Designing an antibody Fv against a HIT domain-containing protein

Our target was a HIT domain-containing protein from Micrococcales, with this sequence: MTECTLCAGNARPESALPPRERVRVTEHWRVIAHRSALPGWMLVFPRRHVESLADLTEGEAAELGAVLRAGTRALVDAVGADRSYVMQFSEGIRHLHFSLVPRMADLPADRRGAKIGAYNAQDTPLGEEERDRIALSLRSRWP

The starting antibody Fv, numbered sequentially along each chain, was: VH: QVQLVQSGAEVKKPGASVKVSCKAFGYIFLMYGIHWVRQAPGQGLEWVGWIYLVGGTTNYAQKFQGRVTMTRDTSISTAYMELSRLRSDDTAVYYCARRYSSIRGGFIWGQGTMVTVSS VL: DIQMTQSPSSVSASVGDRVTIACRASESISNYLNWYQQRPGKAPQLLIYAASRLQSGVPSRFSGSGSGTDFTLTINSLQPEDFATYYCQQGKDTPMTFGGGTKLEIK

A model of the two together, with the target as the first chain:
Amino acid sequence: MTECTLCAGNARPESALPPRERVRVTEHWRVIAHRSALPGWMLVFPRRHVESLADLTEGEAAELGAVLRAGTRALVDAVGADRSYVMQFSEGIRHLHFSLVPRMADLPADRRGAKIGAYNAQDTPLGEEERDRIALSLRSRWP
Amino acid sequence: QVQLVQSGAEVKKPGASVKVSCKAFGYIFLMYGIHWVRQAPGQGLEWVGWIYLVGGTTNYAQKFQGRVTMTRDTSISTAYMELSRLRSDDTAVYYCARRYSSIRGGFIWGQGTMVTVSS
Amino acid sequence: DIQMTQSPSSVSASVGDRVTIACRASESISNYLNWYQQRPGKAPQLLIYAASRLQSGVPSRFSGSGSGTDFTLTINSLQPEDFATYYCQQGKDTPMTFGGGTKLEIK
Repeated sequence: MTECTLCAGNARPESALPPRERVRVTEHWRVIAHRSALPGWMLVFPRRHVESLADLTEGEAAELGAVLRAGTRALVDAVGADRSYVMQFSEGIRHLHFSLVPRMADLPADRRGAKIGAYNAQDTPLGEEERDRIALSLRSRWP
Repeated sequence: QVQLVQSGAEVKKPGASVKVSCKAFGYIFLMYGIHWVRQAPGQGLEWVGWIYLVGGTTNYAQKFQGRVTMTRDTSISTAYMELSRLRSDDTAVYYCARRYSSIRGGFIWGQGTMVTVSS
Repeated sequence: DIQMTQSPSSVSASVGDRVTIACRASESISNYLNWYQQRPGKAPQLLIYAASRLQSGVPSRFSGSGSGTDFTLTINSLQPEDFATYYCQQGKDTPMTFGGGTKLEIK
């Protein structure tokens, strides 16, 4: 799909991707540092263009839990998150993707739970250098 | 090593304002909030307020509402606390602090800044 | 606001003694309770977090217990360097309030 930005990144050799675009690459999944105001917000998506959980192959489905678990461990160990949020909507970009988001202890009450999306709608996103630094930190602590 | 380094001691007259800085080292500045805590001479610890650096959300203890402003400059990894309309009972050491993490829960403290308010 | 009540306000003890300091929260704070040691002229230092977990580098003679509203810091076999003021703090909600402190004096 030449019009899917996630597919475009997936088509590139892993060695050509900047750190923010390759927090982790597995057989079936790619993990990136999302363009968000909240540091450590990750997107987790299949390397194949898939638009529904129902359409995952057995191999893709079998790997998903391990990727989410490892990503959450990286959030805890690298950035000190209390826990993570896992969310999947895929409304604008139809390529199936999960948000894996650090729930920090100091997270303001008006930004918790479903309100976490305000960081992407209302605040200035991190620059590429900051996303790369965060990505390298997460990658170094990825199990 | 995580380190918070504060600006030097200040002497102010009643009615003036003071602005204390807190420069952060050794971590991703935006990932954490900065808390401010004060301690009057011979007294206990009193939480003043906090700023969450992403988005700039603040929360101040009620007794400081309207007199305290907390800000940050992310380009130099520095947080600020400004206290206005100073009174003699604002004389205290002012600490900035960051939480370790949710697992650890406690504060990592700056060295403190003495603010003396006298006529 | 969650109020933290700490007792005693001071205690005198001998080297080798066992000292216990109590902290009570006005409402349940689960295990979000921290203990700090503060030496004269210095910033507080974390001793115990999550009510019972020892911070790295803190001697094993320090221990914490409790959950909900009632918490205890215990120092077994008191040493001369333990002369300091001790504070509890709830880390559950803002304002993150402190106990009034306990000054430990070595006889």

All the structures and binding outcomes here came from a model, and none was measured.

Round one was light-chain R53T, at a CDR-L2 arginine with no lasting target contact. The variant was predicted to perform on par with the starting sequence, which remained our working design. The threonine made no steady contact either, so the position probably lay outside the interface.

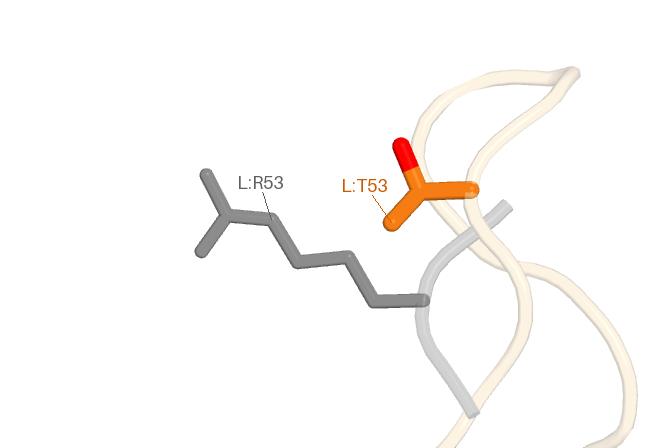
Light-chain R53T, with the old side chain gray, the new one orange, and no target residue near enough to appear in blue. Only one of the repeated predictions is pictured each time, with dashes for its possible hydrogen bonds; the description keeps to bonds found in a majority of the models.

Round two was heavy-chain M31I in CDR-H1, where the methionine rested against the target's Pro39, Val79 and Met104. According to the prediction, the swap made the antibody far worse at holding the target. No reliable bound arrangement emerged. Isoleucine branches near the backbone, and perhaps could not fit where flexible methionine did.

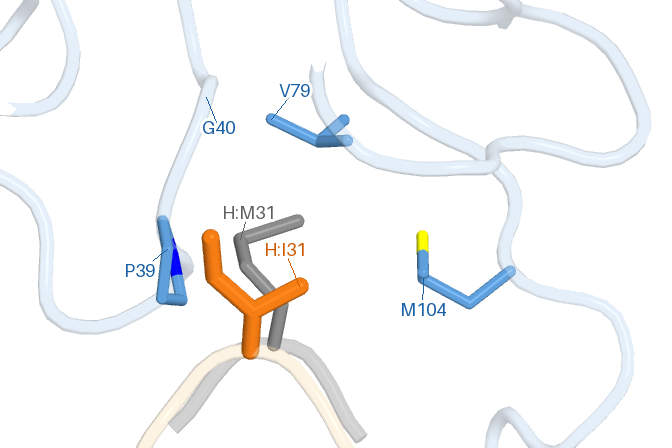
Heavy-chain M31I beside target Pro39, Val79 and Met104.

Round three combined heavy-chain Y32Q/Y52M/R99K/S102M. Tyr32 had hydrogen-bonded to the backbone of target Val79, Tyr52 had lain along target residues Asp106 to Pro108, Arg99 had formed a salt bridge with that aspartate, and Ser102 had grazed target Asp82 and Ala105. Binding probably deteriorated sharply, by the model's estimate. The complex could not be placed with confidence, and although losing aromatic packing was a plausible cause, no single swap could be blamed.

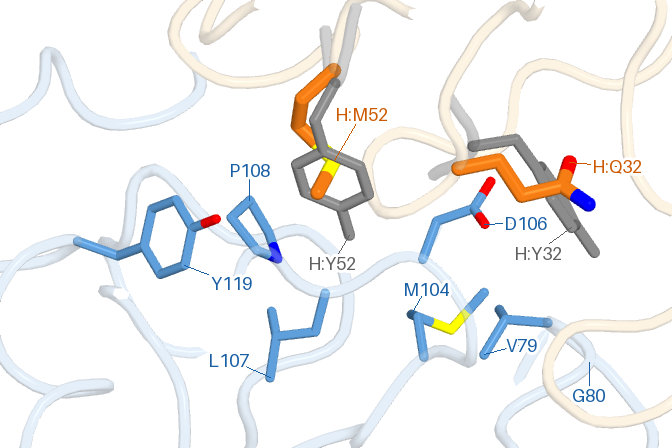
Heavy-chain Y52M and Y32Q, overlaid on the earlier pose near target Val79, Met104, Asp106 and Pro108.

Round four brought heavy-chain L30Y/H35R/V54I/S102D. Leu30 and Val54 had both touched target Pro39, His35 had hydrogen-bonded to target Asp106, and Ser102 had sat near target Asp82. The modelled association was strongly disfavored relative to the working design. There were no dependable contacts to read, but larger side chains may have crowded the site, or the new aspartate may have repelled target Asp82.

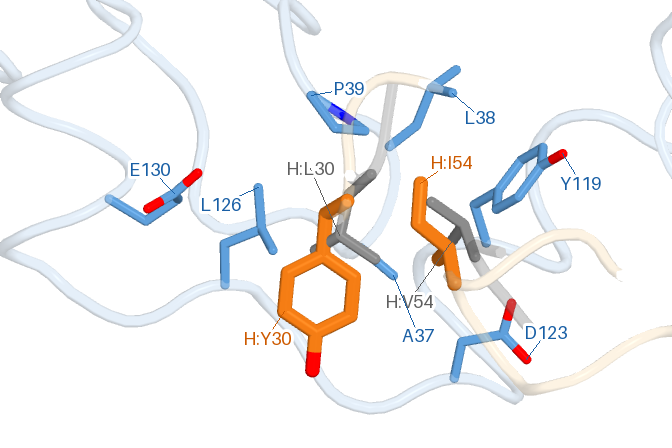
Heavy-chain V54I and L30Y with target Ala37, Pro39, Tyr119 and Leu126.

Round five tried heavy-chain M31L/W50K/V54L/S102Y. Met31 and Val54 had met the target around Pro39, Trp50 had covered its Asp106 and Pro108, and Ser102 had made only glancing contact. What these swaps produced was much weaker predicted binding. The model found no convincing placement. Lysine may have been a poor substitute for tryptophan's broad ring, though that swap was never isolated.

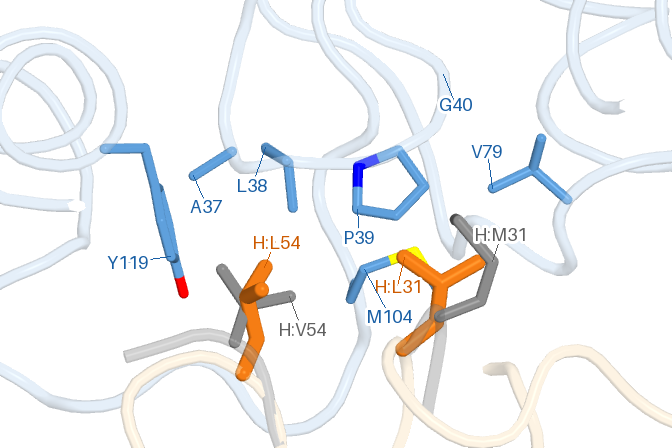
Heavy-chain M31L and V54L with target Ala37, Pro39, Val79 and Tyr119.

Round six was heavy-chain H35N/W50N/Y52W/S102H. His35, Trp50 and Tyr52 had all engaged target Asp106, while Ser102 had brushed the neighboring Ala105. The variant's affinity was estimated to be far lower than the working design's. Its pose was unresolved, possibly because so much of the aspartate's surroundings changed at once.

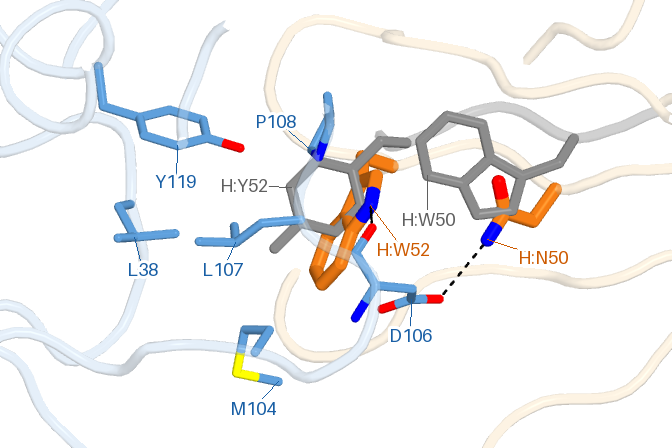
Heavy-chain Y52W and W50N around target Asp106, Leu107 and Pro108.

Round seven introduced heavy-chain G33S/Y100R/S101G/G105T. Gly33 in CDR-H1 had scarcely reached target Asp106. In CDR-H3, Ser101 had leaned on target Gly80, while Tyr100 and Gly105 had no steady partners. Against the target, this variant was predicted to perform better, and it became the working design.

The new Ser33 hydrogen-bonded to target Asp106, Gly101 only skimmed target Gly80, and Arg100 and Thr105 made no lasting contact. Elsewhere, heavy-chain Tyr52 gained packing against target Tyr119 and Arg99 against target Ala105, while Met31 lost target Met104. Giving the carboxylate a hydroxyl partner was an attractive explanation, but the credit belonged to the four swaps together.

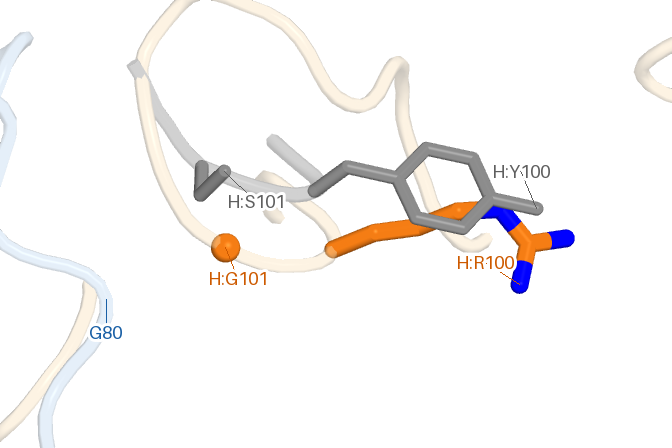
Heavy-chain S101G and Y100R with target Gly80.

Round eight tested heavy-chain I28Q in CDR-H1, where isoleucine lay against Arg133 and Ile134 on a target helix. The prediction was that this made the antibody worse at holding the target. Glutamine kept the contact with Ile134 but lost Arg133, suggesting that a nonpolar side chain suited this surface better than an amide.

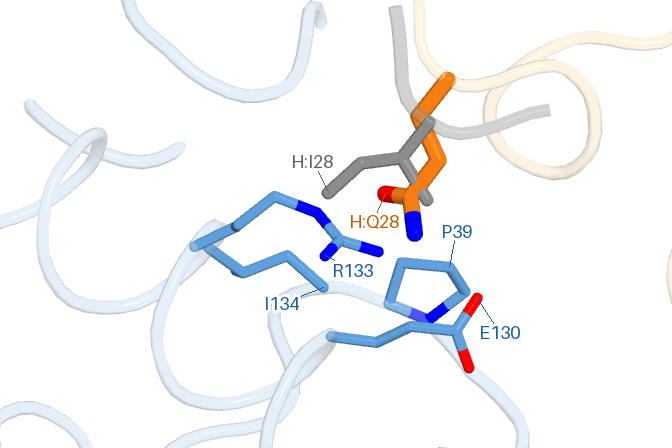
Heavy-chain I28Q near target Arg133 and Ile134.

Round nine joined heavy-chain L30K/Y52N/V54L with light-chain T94N. Leu30 had grazed target Pro39 and Leu126, Tyr52 had spanned the target's Asp106 loop and Tyr119, Val54 had met target Ala37 and Tyr119, and Thr94 had just reached target Asp106. In the model, binding probably deteriorated a great deal.

Light-chain Asn94 gained a hydrogen bond to target Asp106, but heavy-chain Ser33 lost its own. Heavy-chain Asn52 retained only target Pro108, Leu54 traded target Ala37 for Leu38 and Pro39, and Lys30 stayed peripheral. The new bond apparently could not offset the combined losses.

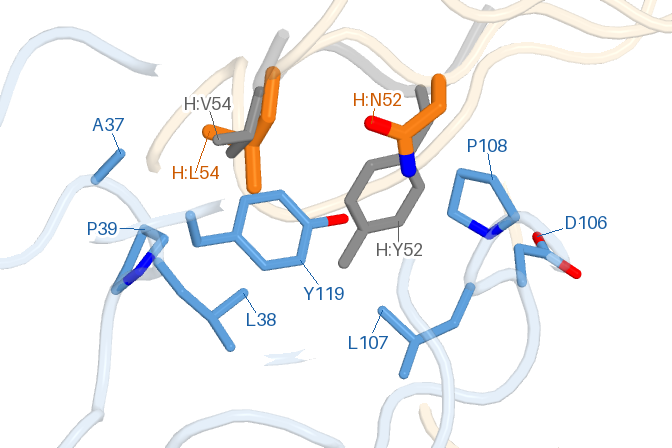
Heavy-chain Y52N and V54L with target Ala37, Asp106, Pro108 and Tyr119.

Round ten was heavy-chain Y32R/Y52G/G55Y/R99Y. Tyr32 had contacted target Val79 and Met104, Tyr52 and Arg99 had held the target's Asp106 loop, and the backbone of Gly55 had hydrogen-bonded to target Asp123. Association was computed to be heavily disfavored relative to the working design. No trustworthy pose remained, plausibly because aromatic packing and a salt bridge were removed together.

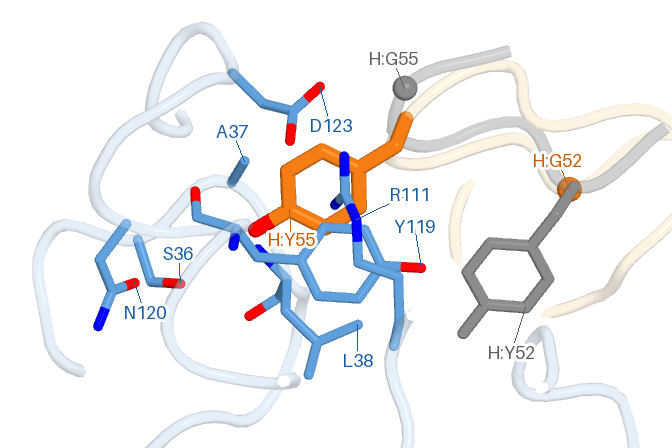
Heavy-chain G55Y and Y52G, superimposed on the earlier pose near target Leu38, Tyr119 and Asp123.

Round eleven made the heavy-chain swaps G55F/G101V/S102N/I103V. Gly55 had bonded to target Asp123, Gly101 had skimmed target Gly80, Ser102 had shared a backbone-to-backbone hydrogen bond with that glycine, and Ile103 had rested on target Asp82 and Ala105. The result was much weaker predicted binding. The model settled on no clear arrangement. Glycine permits turns that bulkier residues resist, so the loops may have been distorted.

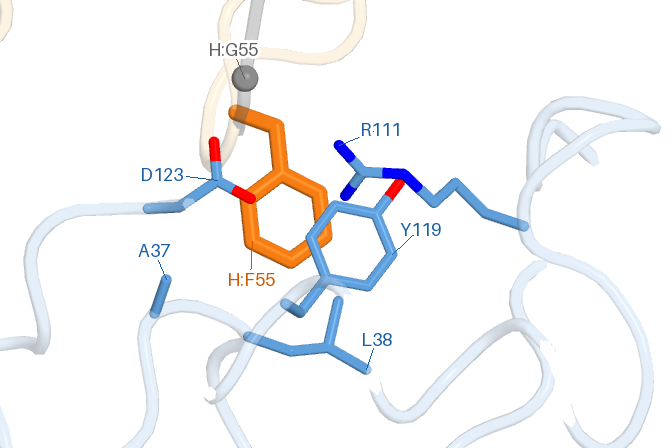
Heavy-chain G55F, placed on the earlier pose beside target Arg111, Tyr119 and Asp123.

Round twelve changed only heavy-chain V54W in CDR-H2, where valine nestled against target Ala37 and Tyr119. Affinity was estimated to be far below that of the working design. The new contacts were uncertain, but tryptophan was probably too large for the space.

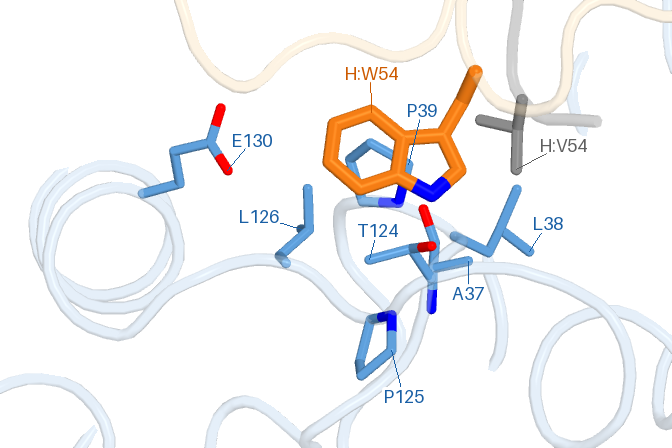
Heavy-chain V54W, overlaid on the earlier pose near target Ala37, Leu38, Pro39 and Leu126.

Round thirteen was heavy-chain I103R in CDR-H3, at the isoleucine touching target Asp82 and Ala105. This variant performed better against the target in the prediction and became the working design. Arginine kept that packing and added both a salt bridge and a hydrogen bond from its own backbone to Asp82. Its long stem likely did the isoleucine's job while its positive tip complemented the acid.

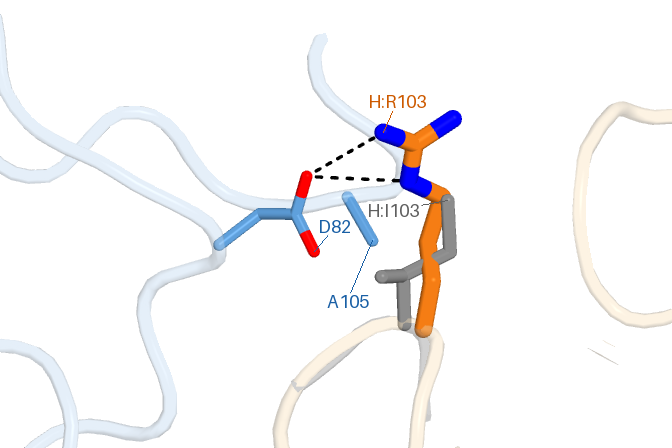
Heavy-chain I103R with target Asp82 and Ala105.

Round fourteen paired heavy-chain G101S/R103L/T105Q with light-chain R53K. Gly101 had lain near target Gly80, Arg103 had bridged to target Asp82, and the other two had no steady contact. According to the model, the antibody became far worse at holding the target. No credible pose was found. Leucine could not supply the salt bridge, though that alone hardly explained so large a drop, since isoleucine had been tolerated there.

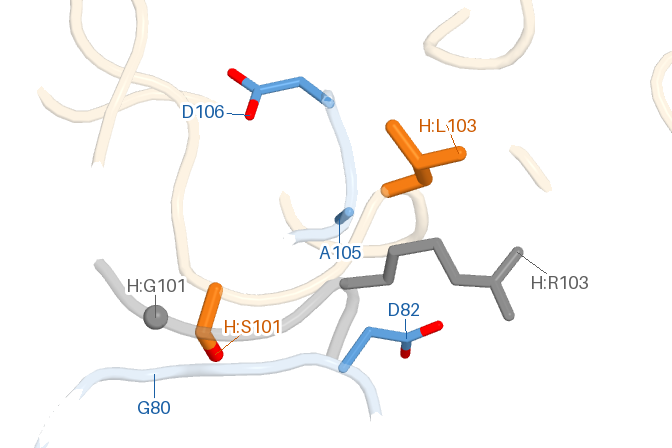
Heavy-chain R103L and G101S with target Gly80, Asp82 and Ala105.

Round fifteen tested heavy-chain Y32V, at the tyrosine that hydrogen-bonded to the backbone of target Val79 and pressed against target Met104. Binding was expected to deteriorate severely. Valine made no steady contact, and heavy-chain Ile28 lost target Arg133 and Ile134, although Tyr27 picked up that arginine and Met31 regained target Met104. Short and lacking a hydroxyl, valine probably left CDR-H1 without an anchor.

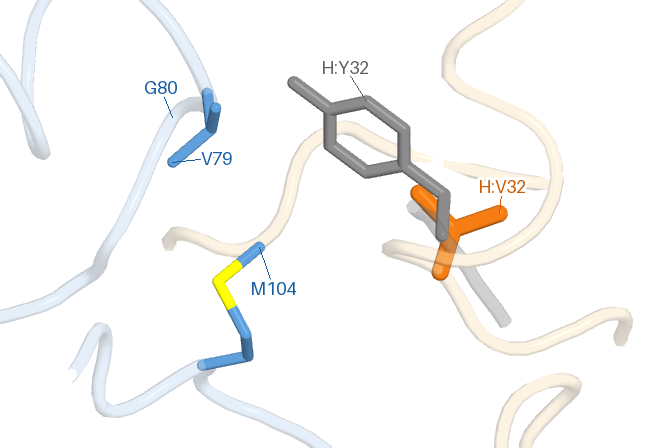
Heavy-chain Y32V with target Val79, Gly80 and Met104.

So the best design was the one from round thirteen, carrying heavy-chain G33S/Y100R/S101G/I103R/G105T. It was predicted to bind far better than the start, with moderate confidence in its modelled interface. Its sequence was: VH: QVQLVQSGAEVKKPGASVKVSCKAFGYIFLMYSIHWVRQAPGQGLEWVGWIYLVGGTTNYAQKFQGRVTMTRDTSISTAYMELSRLRSDDTAVYYCARRRGSRRTGFIWGQGTMVTVSS VL: DIQMTQSPSSVSASVGDRVTIACRASESISNYLNWYQQRPGKAPQLLIYAASRLQSGVPSRFSGSGSGTDFTLTINSLQPEDFATYYCQQGKDTPMTFGGGTKLEIK

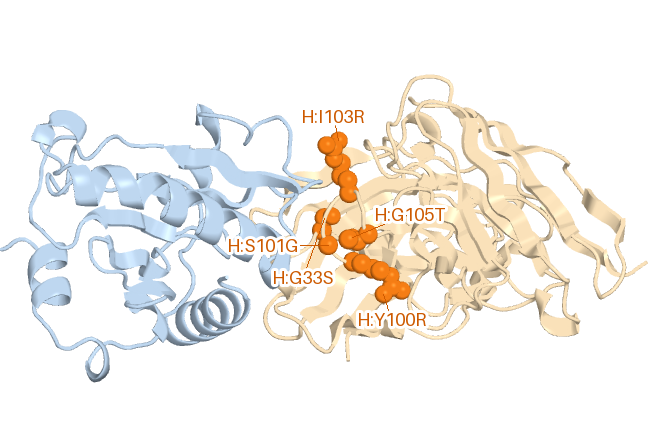
The whole final complex, with the target pale blue, the antibody pale orange, and side chains changed from the start as orange spheres.

What, then, did this target want? The predictions favored a heavy-chain interface that gave the target's loop aspartates polar and positive partners: Ser33, His35 and Arg99 for Asp106, and Arg103 for Asp82. Of those, only Arg103 was shown to help on its own. They also favored heavy-chain Tyr32 reaching the target's Val79 backbone, flexible Met31 beside it, nonpolar Ile28 on the target helix, and compact Val54 against target Ala37 and Tyr119. Aromatic heavy-chain Trp50 and Tyr52 appeared to suit the surface around target Pro108, though they were only changed in groups.

The predictions argued against isoleucine at heavy-chain position 31, a short side chain at 32, an amide at 28 and great bulk at 54. More tentatively, they discouraged replacing heavy-chain Gly55 with an aromatic residue, or rebuilding several established contacts at once.